The target was a carrier domain-containing protein.

Target sequence: MSKETFLANFLSVTDFQNPVEVTMDTLLKDLPEWDSLAALGVIIMFDTEYGQTITGDDLSKAKSVGDLYQMLRH

Starting antibody Fv, with heavy (H:) and light (L:) chains each numbered sequentially and target residues left unprefixed: VH: QVQLQESGAELVRPGASVKLSCKASGYFFIRRYINWVKQRPGQGLEWIGNINTRDGEINYNQKFKDKATLTVDKSSNTAYIQLSSPTSEDSAVYYCTRRHAQIIYWGQGTTLTVSA VL: DIQLTQSPALMSASPGEKVTMTCSASSSVKSIYWYQQKPRSSPKPWIYLTSKLASGVPARFSGSGSGTSYSLTISSMEAEDAATYYCQQYNVRSQTFGGGTKLELK

Co-folded model of the target and the binder:
């Protein structure tokens, strides 16, 4: 799983409307538009792009975008 | 792929009612803003405003607030721009745009000609 | 509102020359977007988030800058690069375009 592809998918499903650069080190709480819609987008991304079901509780344990990436099953 | 399909070219007389459309498709859009941009022949680009096709929230460039009215059909994900009392100054290409994954995508543009 | 001033308004370059054009903001912005437009065509995304190349953009293009000063550079001019280039600042509540730089093949 490419980190570049994961970041692209993350930006696609969160659909932030203002300029932001995102890396694996970016903390979710530091994203100005991180909200329940963004979280839902990420849950859908795991299902549709990676065939993996995650819960809101699973998601709440992640602090960074990199933590989300590390949740992928290989 | 993000796709923005605009309505066809229009030729109108001054003062005639005119309404242009932009239909967005290609992705499930969580944040559904459609922007409108004006370009007069041989001139630069001007942002007119945007509308959220989910809830109808509107942001206008103050320059265009008395000229343009933005509306939406939520069921078809279609944005509209209506120009009040068109004059020759309104003759331009009107583009709709959409931000997705930090990139701004453009429709093909609709040419409006206002002639006597 | 933030004003964007592009310089120069018009320039020419021969094949192989390095081209640099600028976009200056009246106050600090987080990033700048660049578009290429050819006659009878819509503007095409060219550079986003100041320095990232849009899909299909040749590697000879680069973008840089911060604060109020931004630039687009072509390391070696090609005939196909003749076009008008616009910069944009983007916020969902307010957006501004520069006046454009027309780049002609010499």
């Amino acid at each position: 799983m490419s980190k570049e592809t994961f970041l692209a998918n993350f930006l696609s499903v969160t659909d932030f409307q203002n300029p932001v650069e995102v890396t694996m080190d970016t903390l979710l709480k530091d994203l100005p538009e991180w909200d329940s819609l963004a979280a839902l987008g990420v849950i859908i991304m795991f299902d549709t792009e990676y065939g993996q079901t995650i819960t809101g509780d699973d998601l709440s344990k992640a602090k960074s975008v990199g933590d989300l990436y590390q949740m992928l099953r290989h | 792929q993000v796709q923005l399909q605009e309505s066809g070219a229009e030729l109108v007389r001054p003062g005639a009612s005119v309404k242009l459309s932009c239909k967005a498709s290609g992705y499930f859009f969580i944040r559904r803003y459609i922007n409108w941009v004006k370009q007069r022949p041989g001139q630069g680009l001007e942002w007119i405003g945007n509308i959220n096709t989910r809830d109808g929230e509107i942001n206008y460039n103050q320059k265009f607030k008395d000229k343009a009215t933005l509306t939406v059909d939520k069921s078809s994900n279609t944005a509209y721009i209506q120009l009040s009392s068109p004059t020759s100054e309104d003759s331009a290409v009107y583009y709709c745009t959409r931000r997705h994954a930090q990139i701004i995508y453009w429709g093909q543009g609709t040419t409006l000609t206002v002639s006597a | 509102d933030i004003q964007l001033t592009q310089s120069p308004a018009l320039m020419s370059a021969s094949p192989g020359e390095k081209v640099t054009m600028t976009c200056s903001a009246s106050s600090s912005v987080k990033s700048i977007y660049w578009y290429q437009q050819k006659p009878r065509s819509s503007p095409k995304p060219w550079i986003y988030l100041t320095s990232k190349l849009a899909s299909g953009v040749p590697a000879r293009f680069s973008g840089s800058g911060s604060g109020t000063s931004y630039s687009l550079t072509i390391s070696s001019m090609e005939a196909e690069d003749a076009a008008t280039y616009y910069c944009q600042q983007y916020n969902v509540r307010s957006q501004t375009f520069g006046g454009g730089t027309k780049l002609e093949l010499k």

Every structure and binding change here was computed, with outcomes reflecting how a predictive model rated each variant's interface.

## Design 1: Around Q17

The mutations were H:Y33->T, H:D55->N and L:Y90->W. H:Y33 had rested against Q17, L:Y90 had grazed Q17 and P19, and H:D55 had no lasting contact.

The calculation favored the trio, which became the parent. H:T33 hydrogen-bonded to Q17, while L:W90 bonded to that residue's backbone and lay against P19. H:N55 stayed out of contact. The new bonds may have helped, but no single mutation could be credited.

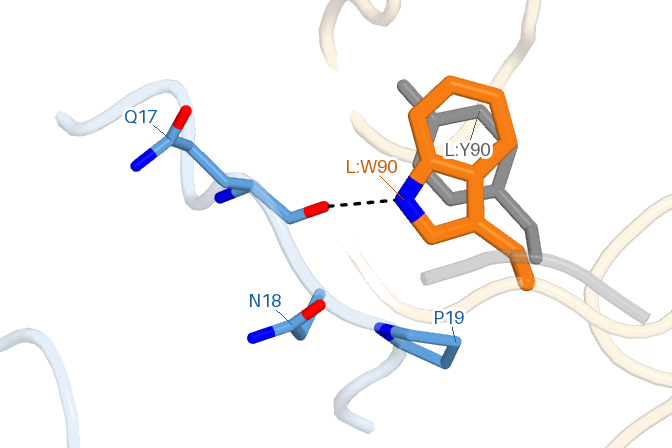
L:Y90->W near Q17, N18 and P19, with the old side chain gray, the new one orange and target residues blue. In every panel, a dashed line is a polar contact in that particular model; a bond that most other predictions lack is treated as absent in the text.

## Design 2: Both CDR3 loops

Next came H:H100->Q, L:W90->F and L:V92->T. H:H100 had hydrogen-bonded to S12 and D15, L:W90 had engaged Q17 and P19, and L:V92 had touched Q17 and N18.

Together they were predicted to be harmful. H:Q100 bonded to S12 but not D15, L:F90 kept only P19, and L:T92 preserved valine's contacts. H:T33 also lost its bond to Q17, so a thinner polar network was a plausible cause.

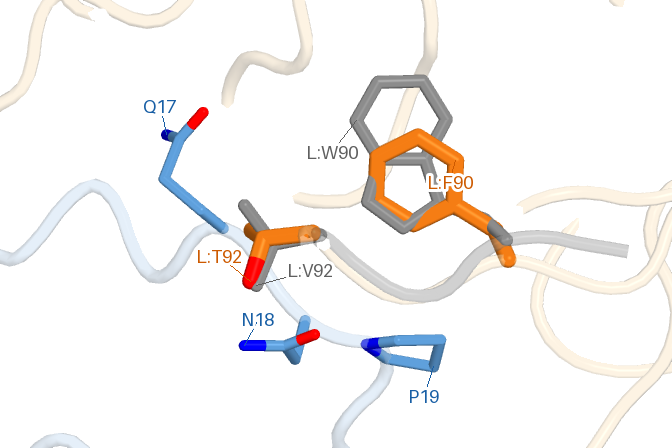
L:V92->T and L:W90->F beside Q17, N18 and P19.

## Design 3: Flanking P19

L:S31->M replaced a serine that brushed P19, and L:W90->Y removed the tryptophan bonded to the Q17 backbone.

The pair was predicted to be harmless, without improving on the parent. Both new side chains met P19, but the Q17 backbone bond disappeared, as did H:Q102's contacts with N18 and P19. Gains and losses may have canceled.

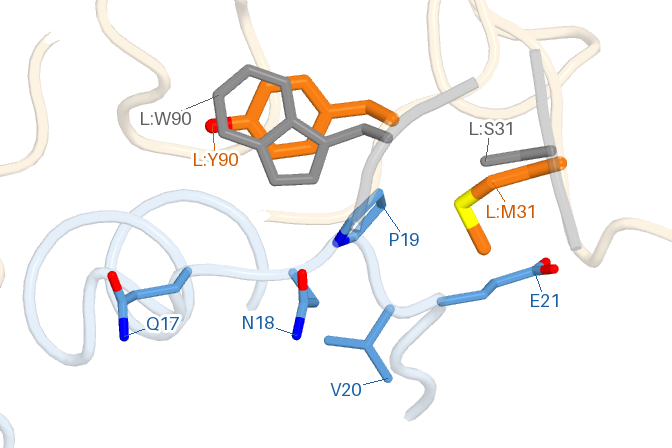
L:W90->Y and L:S31->M along the Q17 to E21 stretch.

## Design 4: A tyrosine hydroxyl

L:Y33->F took the hydroxyl off a CDR-L1 ring that sat against P19.

The calculation disfavored it. Phenylalanine still reached P19, although H:Q102 let go of N18 and P19. Design 3 had tolerated those same losses, so the contacts did not fully explain the decline.

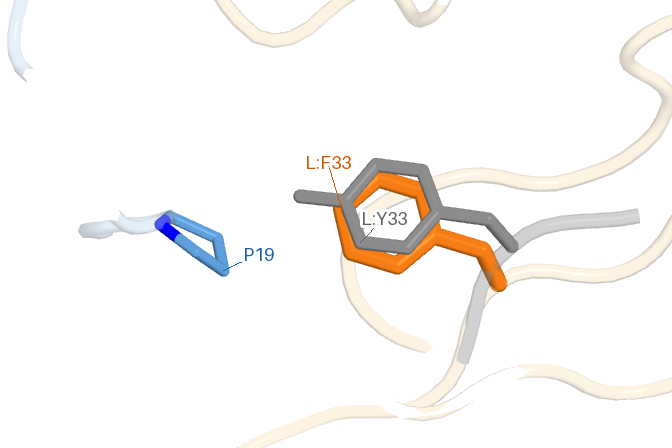
L:Y33->F next to P19.

## Design 5: Trading tryptophans

H:R54->W changed an arginine at the fringe of L37, while L:W90->L changed the ring touching Q17 and P19.

This combination was predicted to be harmful. H:W54 settled against L37, and L:L90 retained P19 but could not hydrogen-bond to Q17. The added nonpolar contact may not have repaid the loss of that ring.

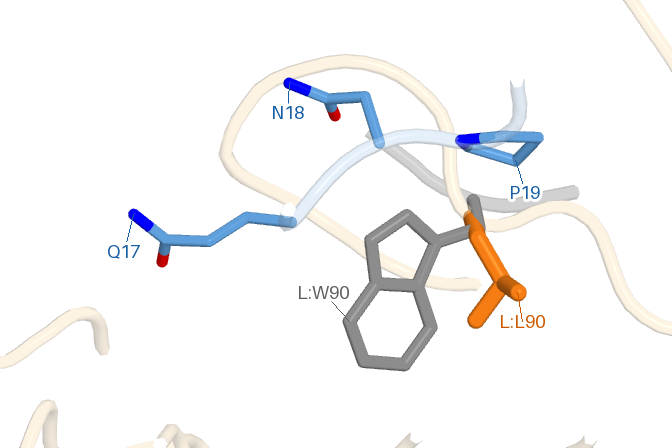
L:W90->L near Q17, N18 and P19.

## Design 6: The partner of D15

H:R98, which formed a salt bridge with D15, received the mutation H:R98->K.

Predicted binding held steady, and the parent was kept. Lysine, also positive, preserved the bridge, while H:H100 and H:A101 added contacts with D15. Either cation seemed to fit.

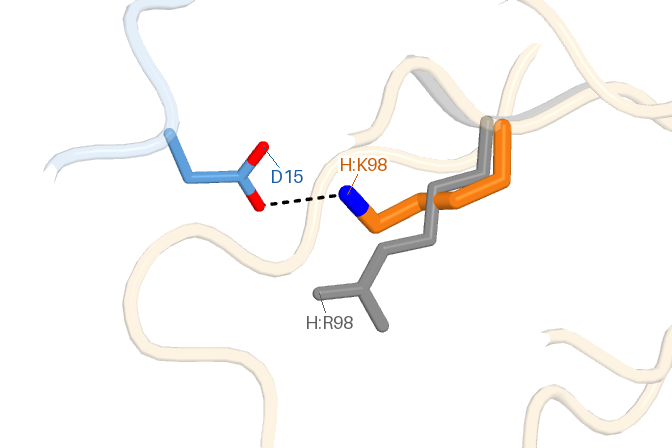
H:R98->K opposite D15.

## Design 7: Along the target loop

H:R99->L altered a CDR-H3 arginine lying along Q17, N18 and P19.

The calculation strongly favored this mutation, and it was carried forward. Leucine touched the same residues. The backbones of H:I30 and H:R31 gained hydrogen bonds to D15 and H:A101 met L11, though H:Q102 released N18 and P19. Arginine had made no salt bridge here, so leucine probably supplied the packing without the cost of burying a charge.

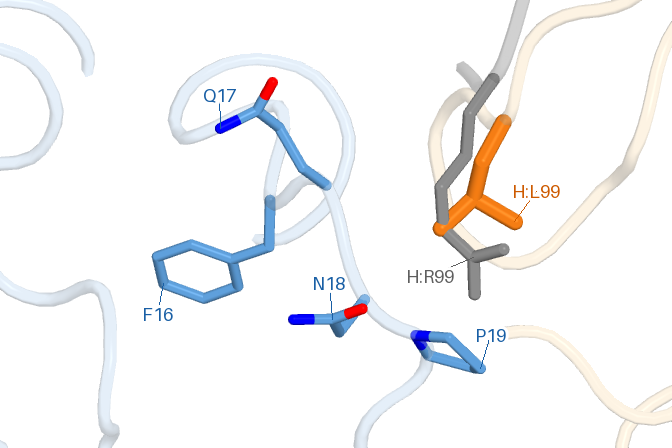
H:R99->L beside F16, Q17, N18 and P19.

## Design 8: Three loops at once

This design combined H:R31->H, H:L99->D and L:V92->A. H:R31 had formed a salt bridge with D35, bonded to the backbones of T14, D15 and E33, and touched F16 and Q17. H:L99 had covered Q17 through P19, and L:V92 had met Q17 and N18.

The set was predicted to be very harmful. H:H31 made no lasting contact, L:A92 stopped packing against N18, and H:D99 sat near the likewise negative D15. Repulsion and lost packing probably contributed, though their shares were unknown.

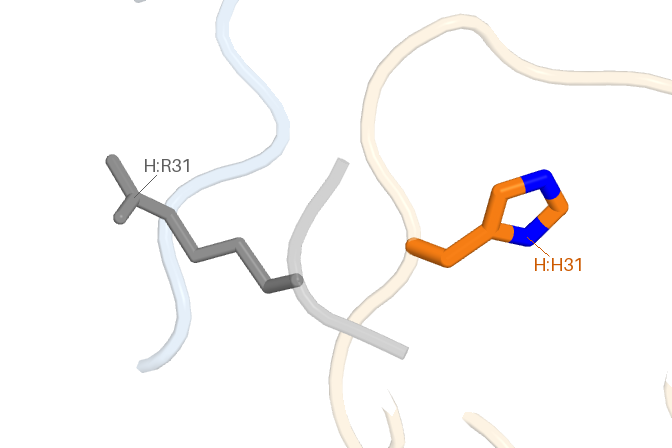
H:R31->H with the old binder overlaid on the new pose and no target residue near enough to draw.

## Design 9: Polar side chains

H:L99->Q, L:K52->R and L:N91->Y were tested together. The leucine had lain across Q17 through P19, while L:K52 and L:N91 had only skimmed E21 and N18, respectively.

The calculation disfavored the result. Yet H:Q99 bonded to the F16 and Q17 backbones, L:R52 formed a salt bridge with E21, and L:Y91 leaned on N18. Polar groups must shed water to make such bonds, so leucine may simply have suited H:99 better.

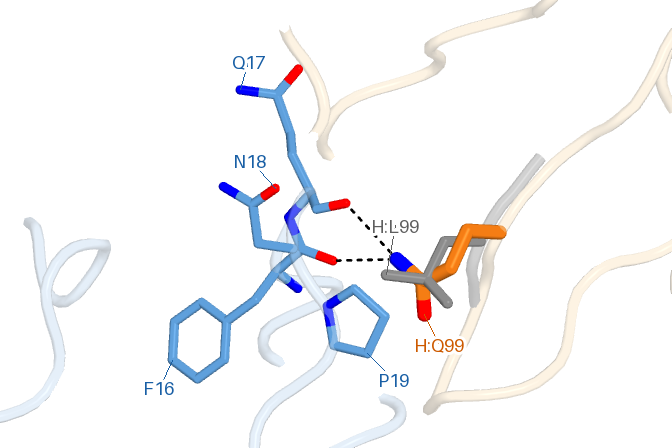
H:L99->Q alongside F16, Q17, N18 and P19.

## Design 10: Charge at H:98

H:R98->L removed the positive charge paired with D15.

It was predicted to be harmless, and the parent stayed. Leucine made no lasting target contact. With arginine, lysine and leucine all tolerated, this salt bridge apparently contributed little.

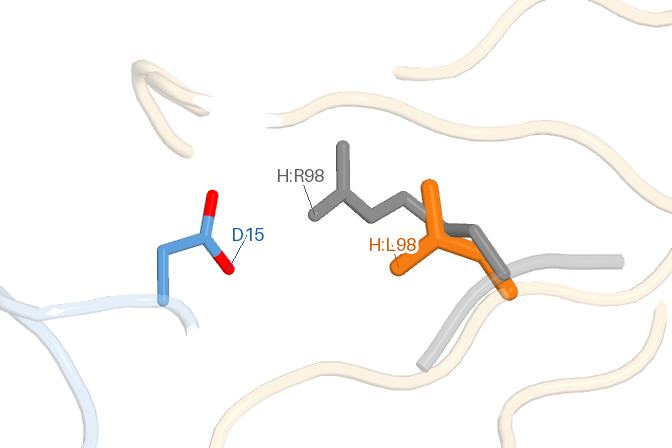
H:R98->L near D15.

## Design 11: Across both chains

The mutations were H:R31->S, L:Y33->F and L:L49->I. H:R31 had engaged T14 through Q17, E33 and D35. L:Y33 had rested on P19, which L:L49 only grazed.

The predicted effect was harmful. L:F33 and L:I49 both touched P19, but H:S31 lost arginine's network, and H:I30 released D15 and L37. L:Y33->F was a reasonable suspect, having been disfavored alone.

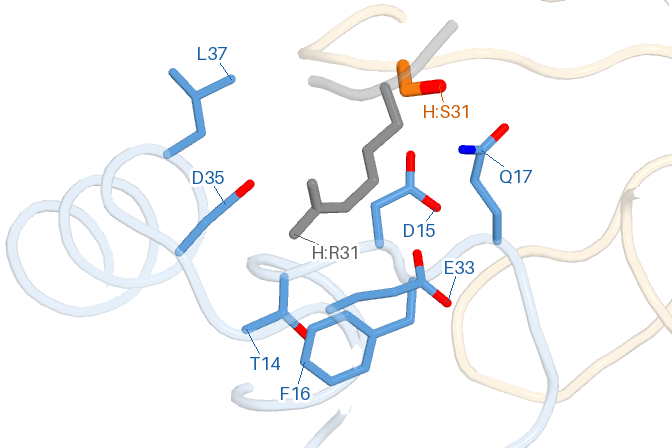
H:R31->S near T14 through Q17, E33, D35 and L37.

## Design 12: A shorter amide

H:Q102->N shortened a side chain that touched L11 and bonded to the V20 backbone. It came with L:W90->Y, at the ring contacting Q17 and P19.

The pair was predicted to be helpful and became the parent. H:N102 kept the V20 bond without touching L11, and L:Y90 kept only P19. The shorter amide may have fit more comfortably, but the contacts offered no clear explanation.

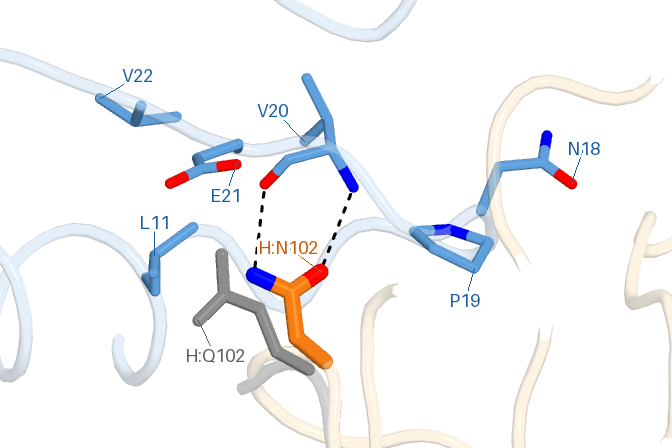
H:Q102->N near L11 and the N18 to V22 stretch.

## Design 13: Beside P19 and V20

H:N102->Q lengthened the amide bonded to V20, and L:Y33->H shrank a ring resting on P19.

The calculation strongly disfavored them. H:Q102 kept the V20 bond and regained L11, L:H33 still met P19, and H:H100 stopped packing against D15. These modest shifts hardly accounted for the drop, though a smaller, more polar ring may have covered the proline poorly.

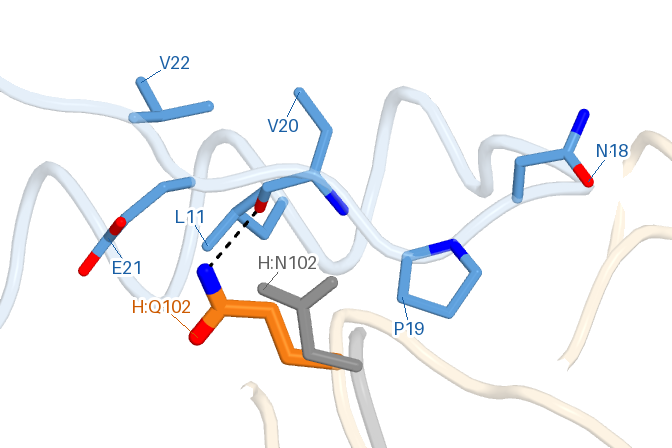
H:N102->Q near L11 and the N18 to V22 stretch.

## Design 14: Revisiting H:33

H:T33->Y replaced the threonine hydrogen-bonded to Q17, while L:R93->E reversed a charge with no lasting target contact.

The changes were predicted to be harmless, with no gain to carry forward. H:Y33 lay against Q17, and L:E93 remained unengaged. Packing seemed able to stand in for the hydrogen bond.

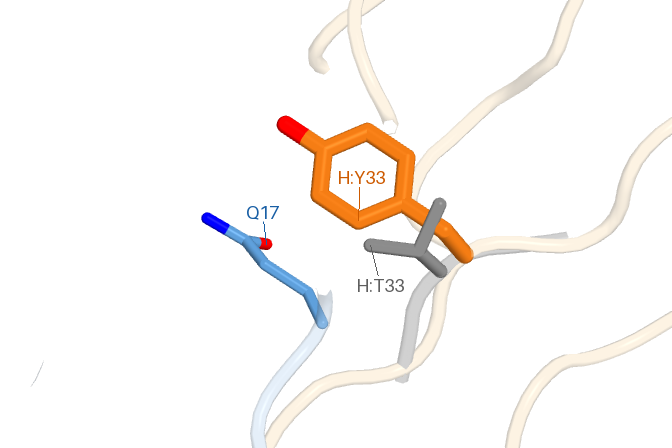
H:T33->Y beside Q17.

## Design 15: A larger ring

L:Y33->W enlarged the aromatic side chain against P19.

The calculation was indifferent, leaving the parent in place. Tryptophan kept P19 and L:L49 reached E21, while H:L99 lost Q17 and N18. Since phenylalanine and histidine had appeared only in disfavored designs, this position may need at least tyrosine's reach.

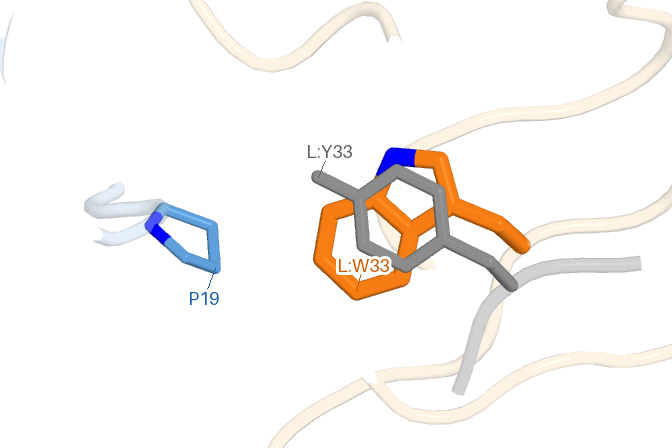
L:Y33->W against P19.

## Design 16: The CDR-H1 arginine

H:R31->S, this time alone, removed the side chain engaging T14 through Q17, E33 and D35.

It was predicted to be harmless but was not adopted. Serine made no lasting contact, and H:I30 lost D15 and L37. The contacts did not explain this tolerance, which pointed to the light-chain mutations as the likelier problem in design 11.

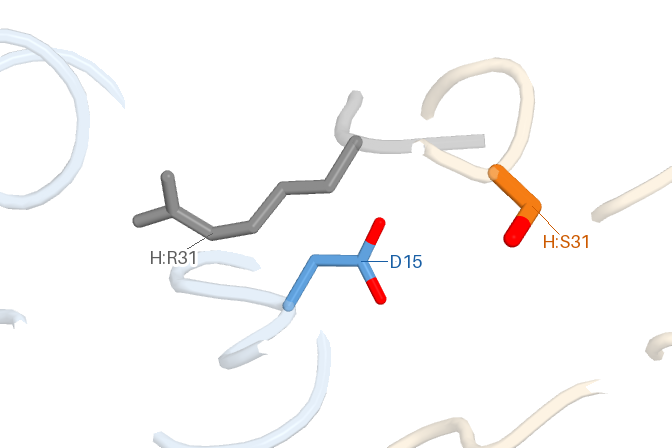
H:R31->S near D15, with the old binder overlaid on the new pose.

## What the predictions favor

Design 12 was the best overall, with a confidently modeled interface and far better predicted binding than the start. It retained H:Y33->T, H:D55->N, H:R99->L and H:Q102->N, with L:90 back at tyrosine.

Final sequence: VH: QVQLQESGAELVRPGASVKLSCKASGYFFIRRTINWVKQRPGQGLEWIGNINTRNGEINYNQKFKDKATLTVDKSSNTAYIQLSSPTSEDSAVYYCTRLHANIIYWGQGTTLTVSA VL: DIQLTQSPALMSASPGEKVTMTCSASSSVKSIYWYQQKPRSSPKPWIYLTSKLASGVPARFSGSGSGTSYSLTISSMEAEDAATYYCQQYNVRSQTFGGGTKLELK

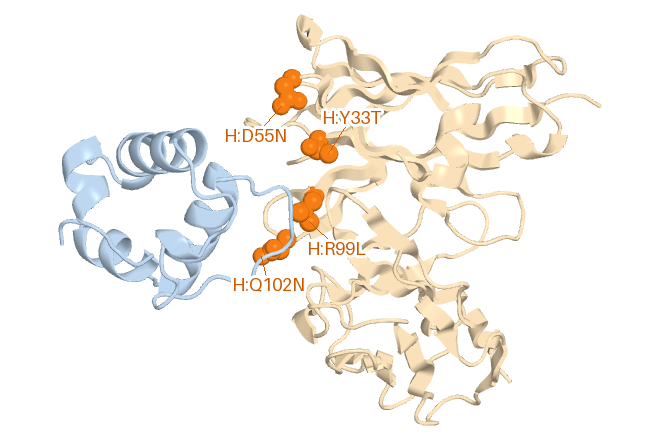
The final complex, with the target pale blue, the binder pale orange and side chains differing from the start as orange spheres.

The predictions favored a snug fit around the target's Q17 to V20 loop. The clearest preference was for nonpolar leucine at H:99, with tyrosine or tryptophan at L:33 and L:90 against P19. A short amide at H:102, bonded to the V20 backbone, also appeared suitable, though it was never tested alone. H:H100 bridged S12 and D15, L:V92 met Q17 and N18, and H:33 accepted threonine or tyrosine.

The arginines at H:31 and H:98 were each replaceable despite their salt bridges, so abundant contacts were a poor guide to importance. The calculation argued against arginine at H:99 and phenylalanine at L:33. With less certainty, because other mutations came along, it also argued against aspartate or glutamine at H:99, histidine at L:33, and phenylalanine or leucine at L:90.